# Reading a minibinder's interface with ribosomal protein bL9

The target is bL9, a protein of the bacterial large ribosomal subunit. All structures and binding outcomes here are computed, and none has been tested at the bench.

Target sequence: MKIILMENIPKLGESGKIIEVKDGYARNYLIPKGLALPATPGSLRMFEQIKKQRLSAEEKRKQKLRELAEQIEGMSIDILVRVDEEDRLFGSVTPQMVVDAFKEKGIDIDRKWVIIEEPIQSLGVYSIKIKPSDDLESNVRLWVVKA

Starting minibinder, 92 residues: SKEEKRGLRELKYEVLRTFAGLVMGINARRQAVFKLRMRARRVKEAFGGLAEELEKIIQGLKGTEEEFKARKEKLSEIAIEIVKEINRLIRQ

In silico complex, binder last:
Amino acid sequence: MKIILMENIPKLGESGKIIEVKDGYARNYLIPKGLALPATPGSLRMFEQIKKQRLSAEEKRKQKLRELAEQIEGMSIDILVRVDEEDRLFGSVTPQMVVDAFKEKGIDIDRKWVIIEEPIQSLGVYSIKIKPSDDLESNVRLWVVKA
Amino acid sequence: SKEEKRGLRELKYEVLRTFAGLVMGINARRQAVFKLRMRARRVKEAFGGLAEELEKIIQGLKGTEEEFKARKEKLSEIAIEIVKEINRLIRQ
Repeated sequence: MKIILMENIPKLGESGKIIEVKDGYARNYLIPKGLALPATPGSLRMFEQIKKQRLSAEEKRKQKLRELAEQIEGMSIDILVRVDEEDRLFGSVTPQMVVDAFKEKGIDIDRKWVIIEEPIQSLGVYSIKIKPSDDLESNVRLWVVKA
Repeated sequence: SKEEKRGLRELKYEVLRTFAGLVMGINARRQAVFKLRMRARRVKEAFGGLAEELEKIIQGLKGTEEEFKARKEKLSEIAIEIVKEINRLIRQ
């Protein structure tokens, strides 16, 4: 039975490839799981529509990340911390603290995007980077203030 | 001395607290001027250069809202440099 793969499947092939498999494997596993369609002209048109939608959605996501990076570029945020008598934090500023500070301003960022190049262990003002992708980064001024 | 370093720490806390709030639009400029002047007085005898830099900030906080908005970034840079200088002095 000829089928079109809807996804990259190890040992079967890449998305969009037309392959021949045993009828039972197609009918009882691949097709019900949404992993493949019968290789018919209608299924081929459906696959091309889904592919076009995925490319459009990916472009919209990339544009949203660019807009977010522009929104936060040069922005200042603060975090309130506890310190000892020497103005040192118990620990250091974490990426999660930065995420939480942005959330208070109504901005959602991923913890994995937060780049703190040197440990922040005392009060002061620091420059940090938010990097949503390999080619997007924003500089943010972080005000570390005593609670 | 311990007393001088305590004055520097209190100034650092006030500068950071004041400018974080001003940058975010939540602090009143008149209250900030008052608080910064009180702290400047305390360090003036031992740290006159620092007190002079604080006075530049205080003068920049005065005026209309339009004048402040035009100066806000420059004033923030001066405040950051003051905090760096305080840290250096505390470590001596």

The binder lays its first helix across the target's strands. Binder L16, F19 and A20 gather around target W143, with L16 also touching L123 and G124. At one end, binder R9, K12 and Y13 meet the target's loop residue D87; at the other, binder M24 rests against target I77, D78 and K105. From helix 2, binder E73 and E77 form salt bridges with target R141, while I80 contacts target V125 and R141.

Every swap is made in the binder, and each variant is built on and compared with the best design so far, the template.

## 1. R9→L and L16→E

The model places R9→L with L16→E far below the template. No reliable pose emerges. R9 lay against target D87, and L16 against target L123, G124 and W143. Removing a positive charge beside an aspartate and pushing a carboxylate onto a hydrophobic patch could both be costly, but this variant cannot separate them.

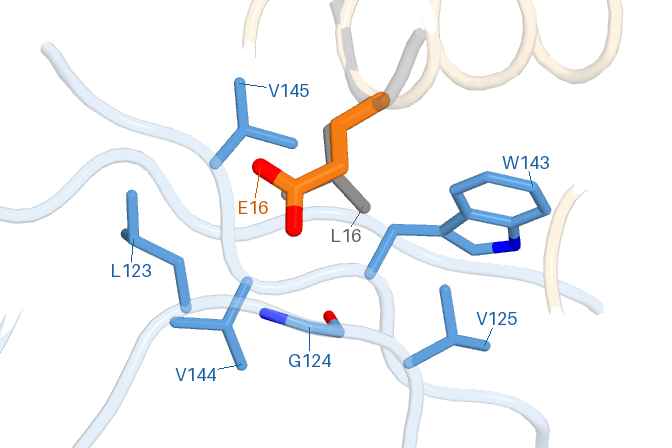
L16→E overlaid on the earlier pose near target L123, G124 and W143, with the old side chain gray, the new one orange and target residues blue. Each close-up shows one of several predicted models, with close polar atoms joined by dashes; the text counts only contacts that most of the models share.

## 2. K12→Y, F19→V and A20→I

Take K12→Y, F19→V and A20→I together: they are predicted to hurt binding badly. The binder no longer docks convincingly. Tyrosine cannot reproduce K12's salt bridge to target D87, and the other swaps reshape the surface that met target W143. Any of them could be responsible.

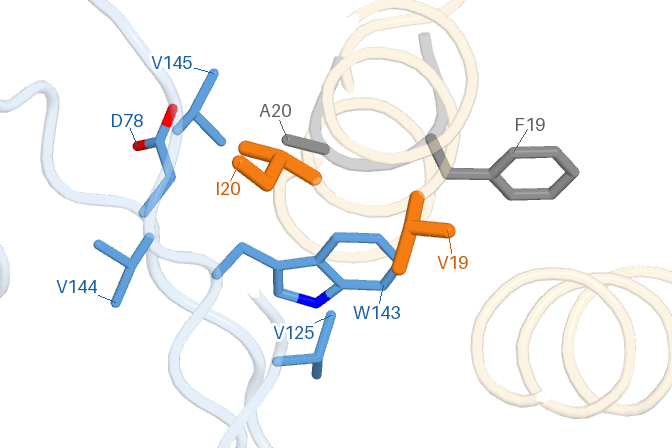
A20→I and F19→V overlaid on the earlier pose, with target D78, V125 and W143.

## 3. G48→P

Per the model, G48→P probably leaves recognition intact. The position lies in a binder loop, where neither residue keeps contact with the target. The loop apparently accepts proline's restricted backbone, but the swap is not kept.

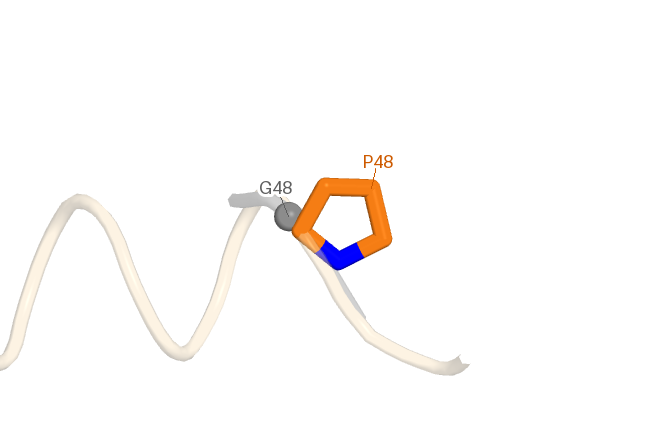
G48→P, with no target residue close enough to be drawn.

## 4. A20→Y

For A20→Y, computed binding is much weaker than the template's. Alanine's methyl group sat against target W143, and with tyrosine the model finds no dependable pose. I infer that this spot has too little room for a large, rigid ring.

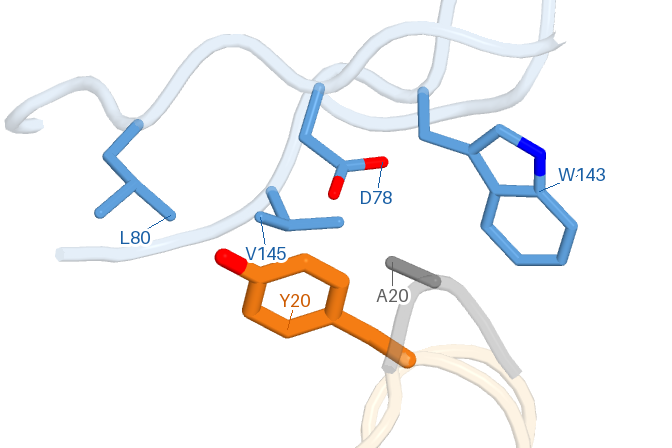
A20→Y with target D78, L80, W143 and V145.

## 5. L16→F

The prediction puts L16→F far behind the template. The pose becomes uncertain even though the residue stays hydrophobic. Leucine fitted between target L123, G124 and W143, where a broad, flat ring is probably the wrong shape.

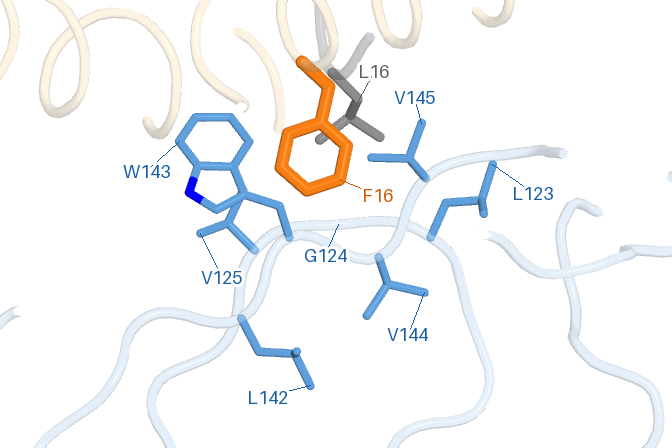
L16→F overlaid on the earlier pose, with target L123, G124 and W143.

## 6. L16→D

Consider L16→D, which is expected to hurt binding severely. Again the complex is poorly defined. Aspartate is shorter than leucine and would have to shed water against target L123 and W143 with no obvious charge partner. Position 16 seems to need both nonpolar character and a suitable shape.

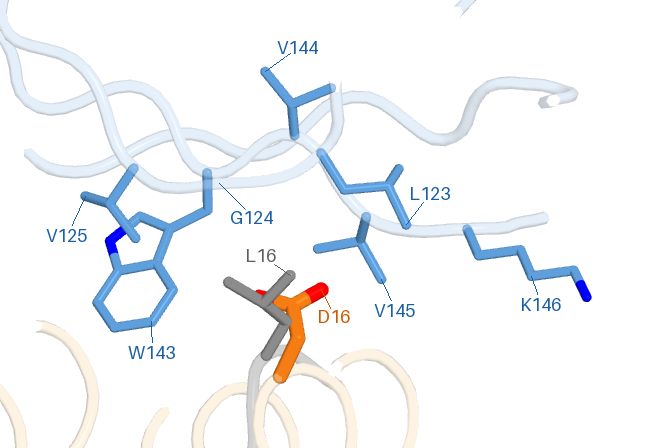
L16→D overlaid on the earlier pose, with target L123, G124 and W143.

## 7. F19→I

According to the model, F19→I probably enhances recognition. Isoleucine still touches target W143, now joined there by binder V23 and M24. M24 also picks up target S76 and leaves K105, while binder E77 and I80 lose their hold on target R141. The smaller side chain may let helix 1 settle differently around the tryptophan. This becomes the template.

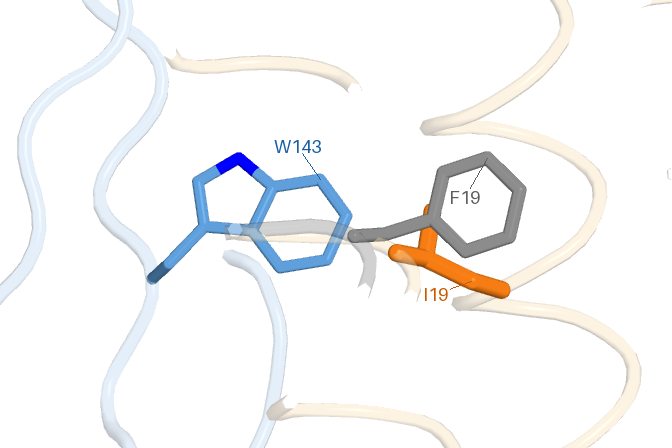
F19→I beside target W143.

## 8. I19→F and G60→S

With I19→F and G60→S, modelled binding is stronger than the template's. The restored phenylalanine meets target W143. Binder S76 gains contact with that ring and a hydrogen bond to target R141, while binder M24 leaves W143 and binder E73 loses its salt bridge to R141.

Both swaps carry forward, so the new template differs from the start only by G60→S. That position stays clear of the target; replacing a flexible glycine may steady helix 2.

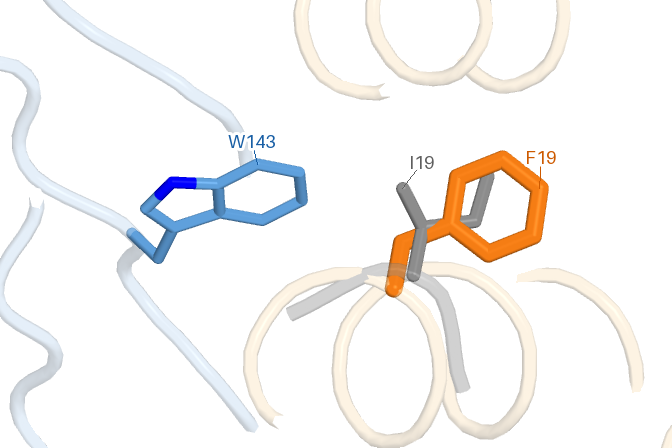
I19→F beside target W143.

## 9. F19→Y and A20→L

The calculation ranks F19→Y with A20→L far below the template. No trustworthy pose remains. Both original residues contacted target W143, and the swaps add a hydroxyl and a branched side chain there. Crowding at position 20 would agree with variant 4, though neither swap is tested alone.

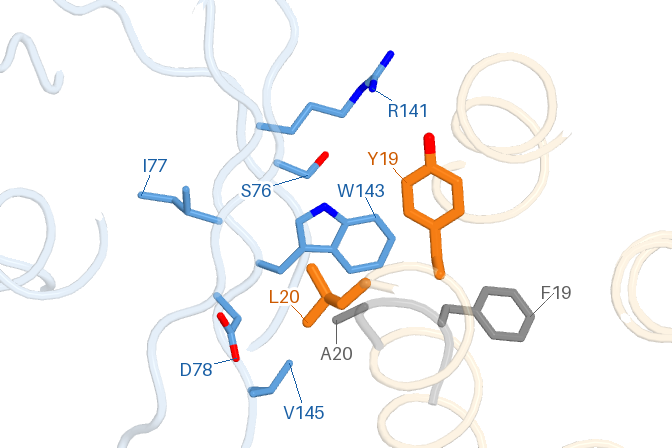
A20→L and F19→Y with target D78, R141 and W143.

## 10. K72→M

Now K72→M, which is predicted to hurt binding substantially. Neither lysine nor methionine holds a steady target contact from this helix 2 position, and binder M24 even regains target W143. The contacts do not explain the drop.

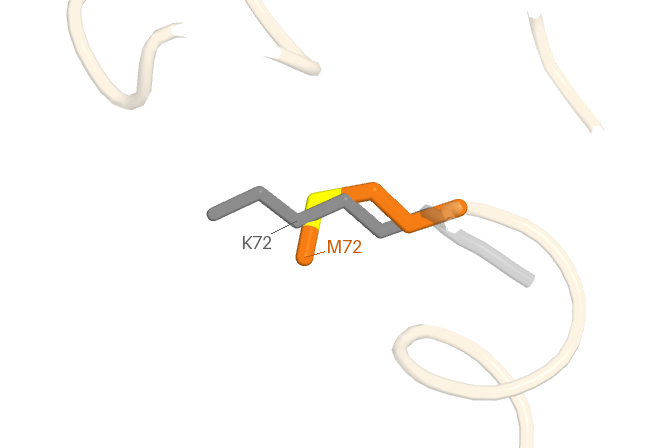
K72→M, with no target residue near enough to be shown.

## 11. A20→K and S76→E

Per the model, A20→K with S76→E probably impairs recognition severely. Yet the new contacts look attractive. K20 touches target W143 and V145 and forms a salt bridge with D78. Binder E76 turns serine's hydrogen bond to target R141 into a salt bridge, and hydrogen-bonds to target S76 and W143.

Binder R17 does lose target V145, but that hardly accounts for the result. Perhaps burying the new charges costs more than their pairing returns.

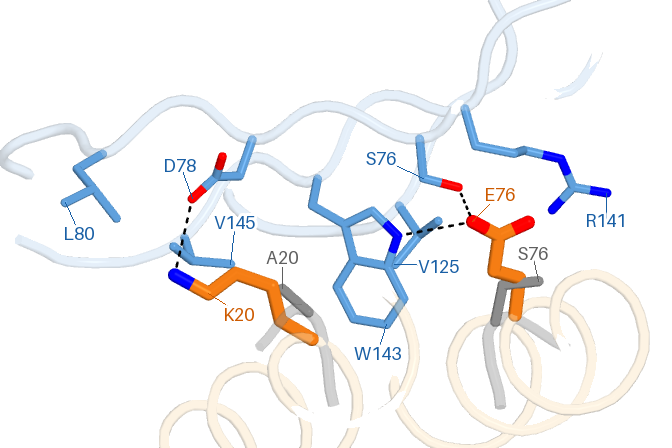
S76→E and A20→K with target S76, D78, R141 and W143.

## 12. G25→S, G63→A and K72→M

For G25→S, G63→A and K72→M together, predicted binding is stronger than the template's. S25 and A63 make no lasting target contact, and M72 only grazes target G74 and S76. Elsewhere, binder N27 and R30 gain hydrogen bonds to the backbone of target S76 and E73, respectively, and M24 returns to target W143. Binder S76 loses its hydrogen bond to target R141 and its contact with W143, and binder R17 leaves target V145.

Replacing a glycine in each helix may stiffen the scaffold, though no single swap can be credited. All three enter the template.

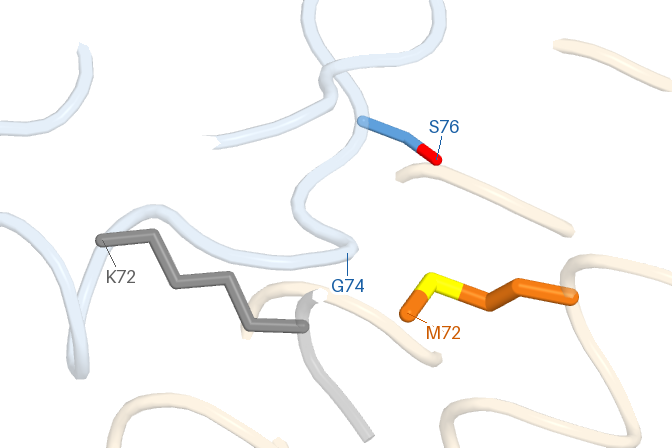
K72→M near target G74 and S76, with the old binder overlaid on the new pose.

## 13. E77→Y

The model places E77→Y level with the template. Glutamate had no steady partner by this stage, and tyrosine merely brushes target R141. Binder R30 gains hydrogen bonds to the backbone of target E70 and Q71, while binder K69 loses its salt bridge to target E73. Position 77 looks peripheral, and the template stands.

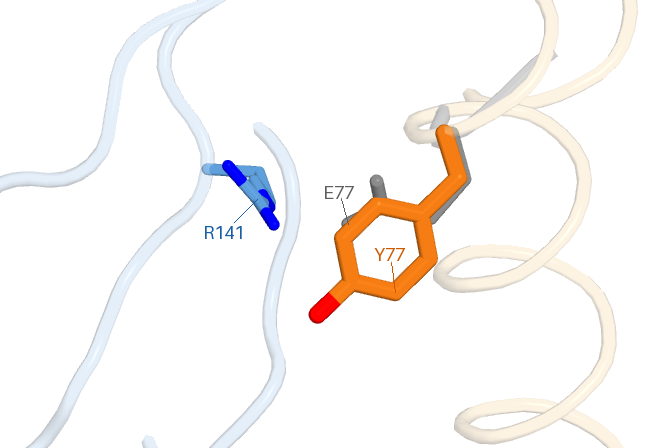
E77→Y near target R141.

## 14. R17→E and A79→E

Take R17→E with A79→E: they are expected to hurt binding greatly. The binder shifts to a different pose. R17 had skimmed target V145 and K146, and A79 lay against target W143. Now E17 hydrogen-bonds to target T40 and the G42 backbone, and E79 pairs with target R27. A carboxylate beside the tryptophan could plausibly disfavor the original site, but the charge reversal at 17 may also contribute.

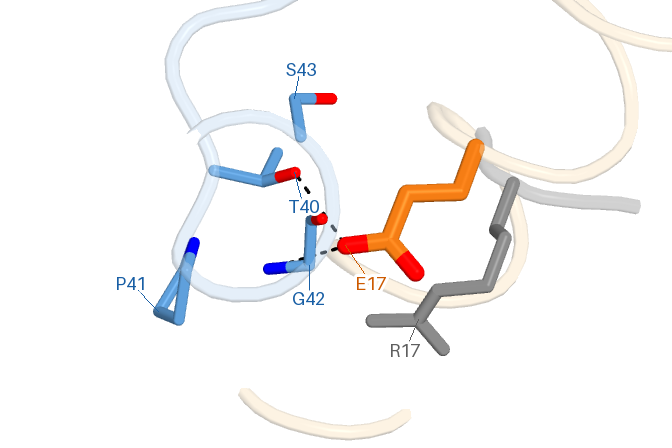
R17→E near target T40, P41, G42 and S43, with the old binder overlaid on the new pose.

## 15. A20→K, N27→Q and R29→E

According to the model, A20→K, N27→Q and R29→E probably leave recognition intact. K20 again contacts target W143 and V145 and pairs with D78, while binder M24 loses W143. Q27 keeps asparagine's hydrogen bond to the target S76 backbone and also reaches M75. Position 29 stays out of contact.

So position 20 can accommodate a slender, flexible side chain, at least in this setting. That casts some suspicion on S76→E in variant 11, although the backgrounds differ. None of these swaps is kept.

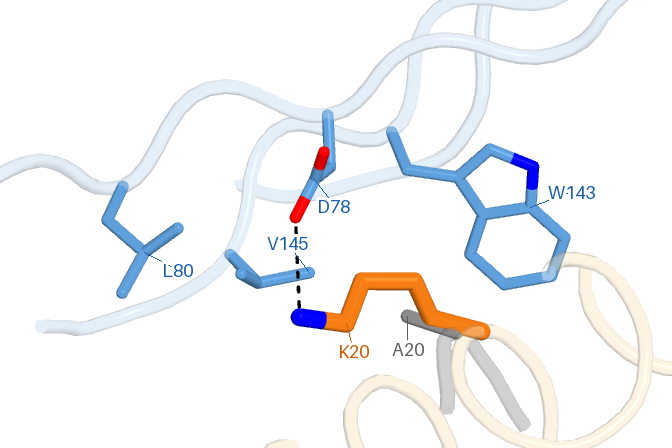
A20→K with target D78, L80, W143 and V145.

## 16. F19→I

For F19→I on this template, computed binding is on par with the parent. Either side chain sits against target W143. The advantage from variant 7 does not recur, so it seems to depend on the surrounding scaffold. Phenylalanine stays.

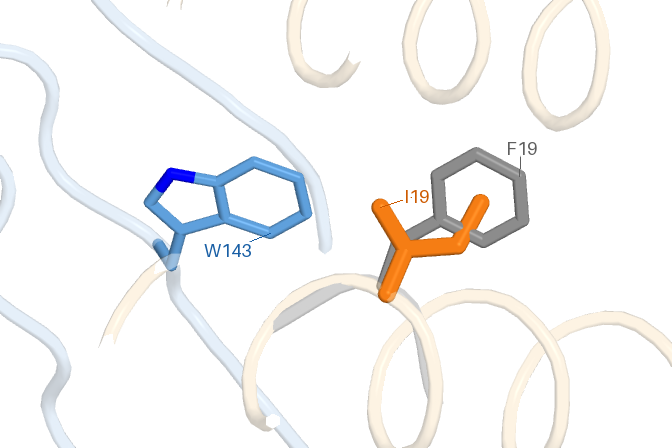
F19→I next to target W143.

## 17. M24→Q

The prediction puts M24→Q alongside the template. Methionine touched target S76, I77, D78 and W143. Glutamine keeps D78 and instead hydrogen-bonds to target K105 and the S76 backbone. Binder R30 gains backbone bonds to target E70 and Q71, but binder N27 and K69 lose their bonds to target S76 and E73. Polar and nonpolar contacts appear interchangeable at this edge, and methionine remains.

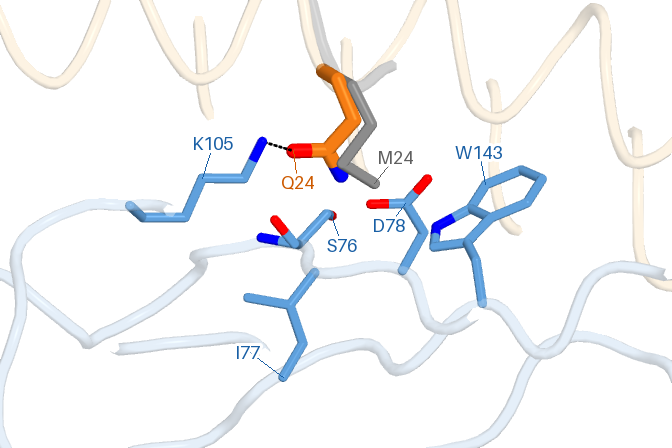
M24→Q with target S76, I77, D78, K105 and W143.

## 18. M72→K

Consider M72→K, which is predicted to make no real difference to binding. Where methionine made only glancing contact, lysine hydrogen-bonds to target S76 and the G74 backbone. Since methionine is dispensable, the gain in variant 12 more likely comes from one or both glycine replacements. The template keeps M72.

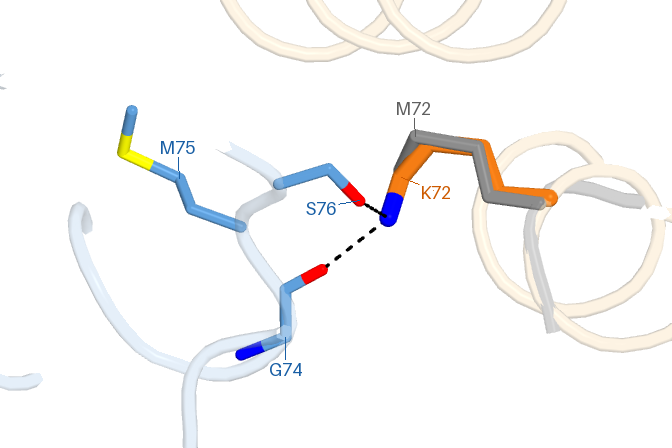
M72→K with target G74, M75 and S76.

## 19. L16→M

Per the model, L16→M probably preserves recognition. Methionine keeps target G124 and W143 but gives up L123, and binder R9 slips off target D87. A flexible, nonpolar chain of about leucine's size seems acceptable where the ring and the acids were not, although those were tried on the starting scaffold. Leucine is retained.

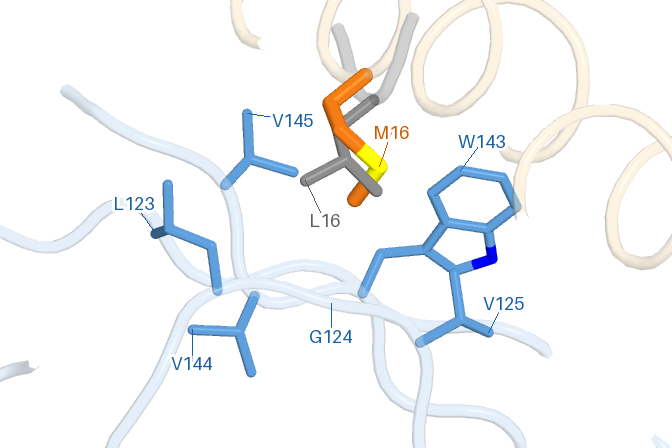
L16→M with target L123, G124 and W143.

## What the predictions favor

The best design overall is variant 12, carrying G25→S, G60→S, G63→A and K72→M. It is predicted to bind far better than the start, with a confidently modelled interface.

Final sequence: SKEEKRGLRELKYEVLRTFAGLVMSINARRQAVFKLRMRARRVKEAFGGLAEELEKIIQSLKATEEEFKARMEKLSEIAIEIVKEINRLIRQ

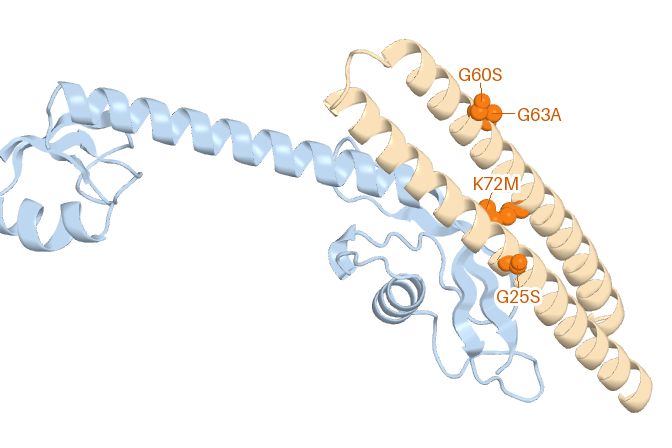
The whole final complex, with the target pale blue, the binder pale orange and side chains that differ from the start as orange spheres.

The predictions favor a close, nonpolar fit around target W143, supplied by binder L16, F19, A20, V23, M24 and A79, with I80 on nearby target V125. Position 16 suits leucine or methionine, and 19 takes phenylalanine or isoleucine. Alanine suits position 20, although lysine reaching target D78 can be tolerated. At the rim, position 24 accepts methionine or glutamine.

Largely polar contacts flank this center. Binder R9, K12 and Y13 surround target D87. In the other direction, binder N27, R30 and Q31 hydrogen-bond to the target backbone, and K69 pairs with target E73. Against the target's helix, binder R37 and R41 pair with E70 and R42 with E67, with F34 and M38 lying alongside. Most of these flanking positions were never varied alone, so their individual importance is uncertain.

The predictions argue against acids or phenylalanine at 16 and tyrosine at 20. Less directly, they warn against branched bulk at 20 and glutamate at binder positions 76 and 79. Extra salt bridges and hydrogen bonds do not reliably improve predicted binding. What the model favors is keeping the fit around target W143 while replacing helical glycines that make no target contact, probably because that steadies the helices presenting the interface.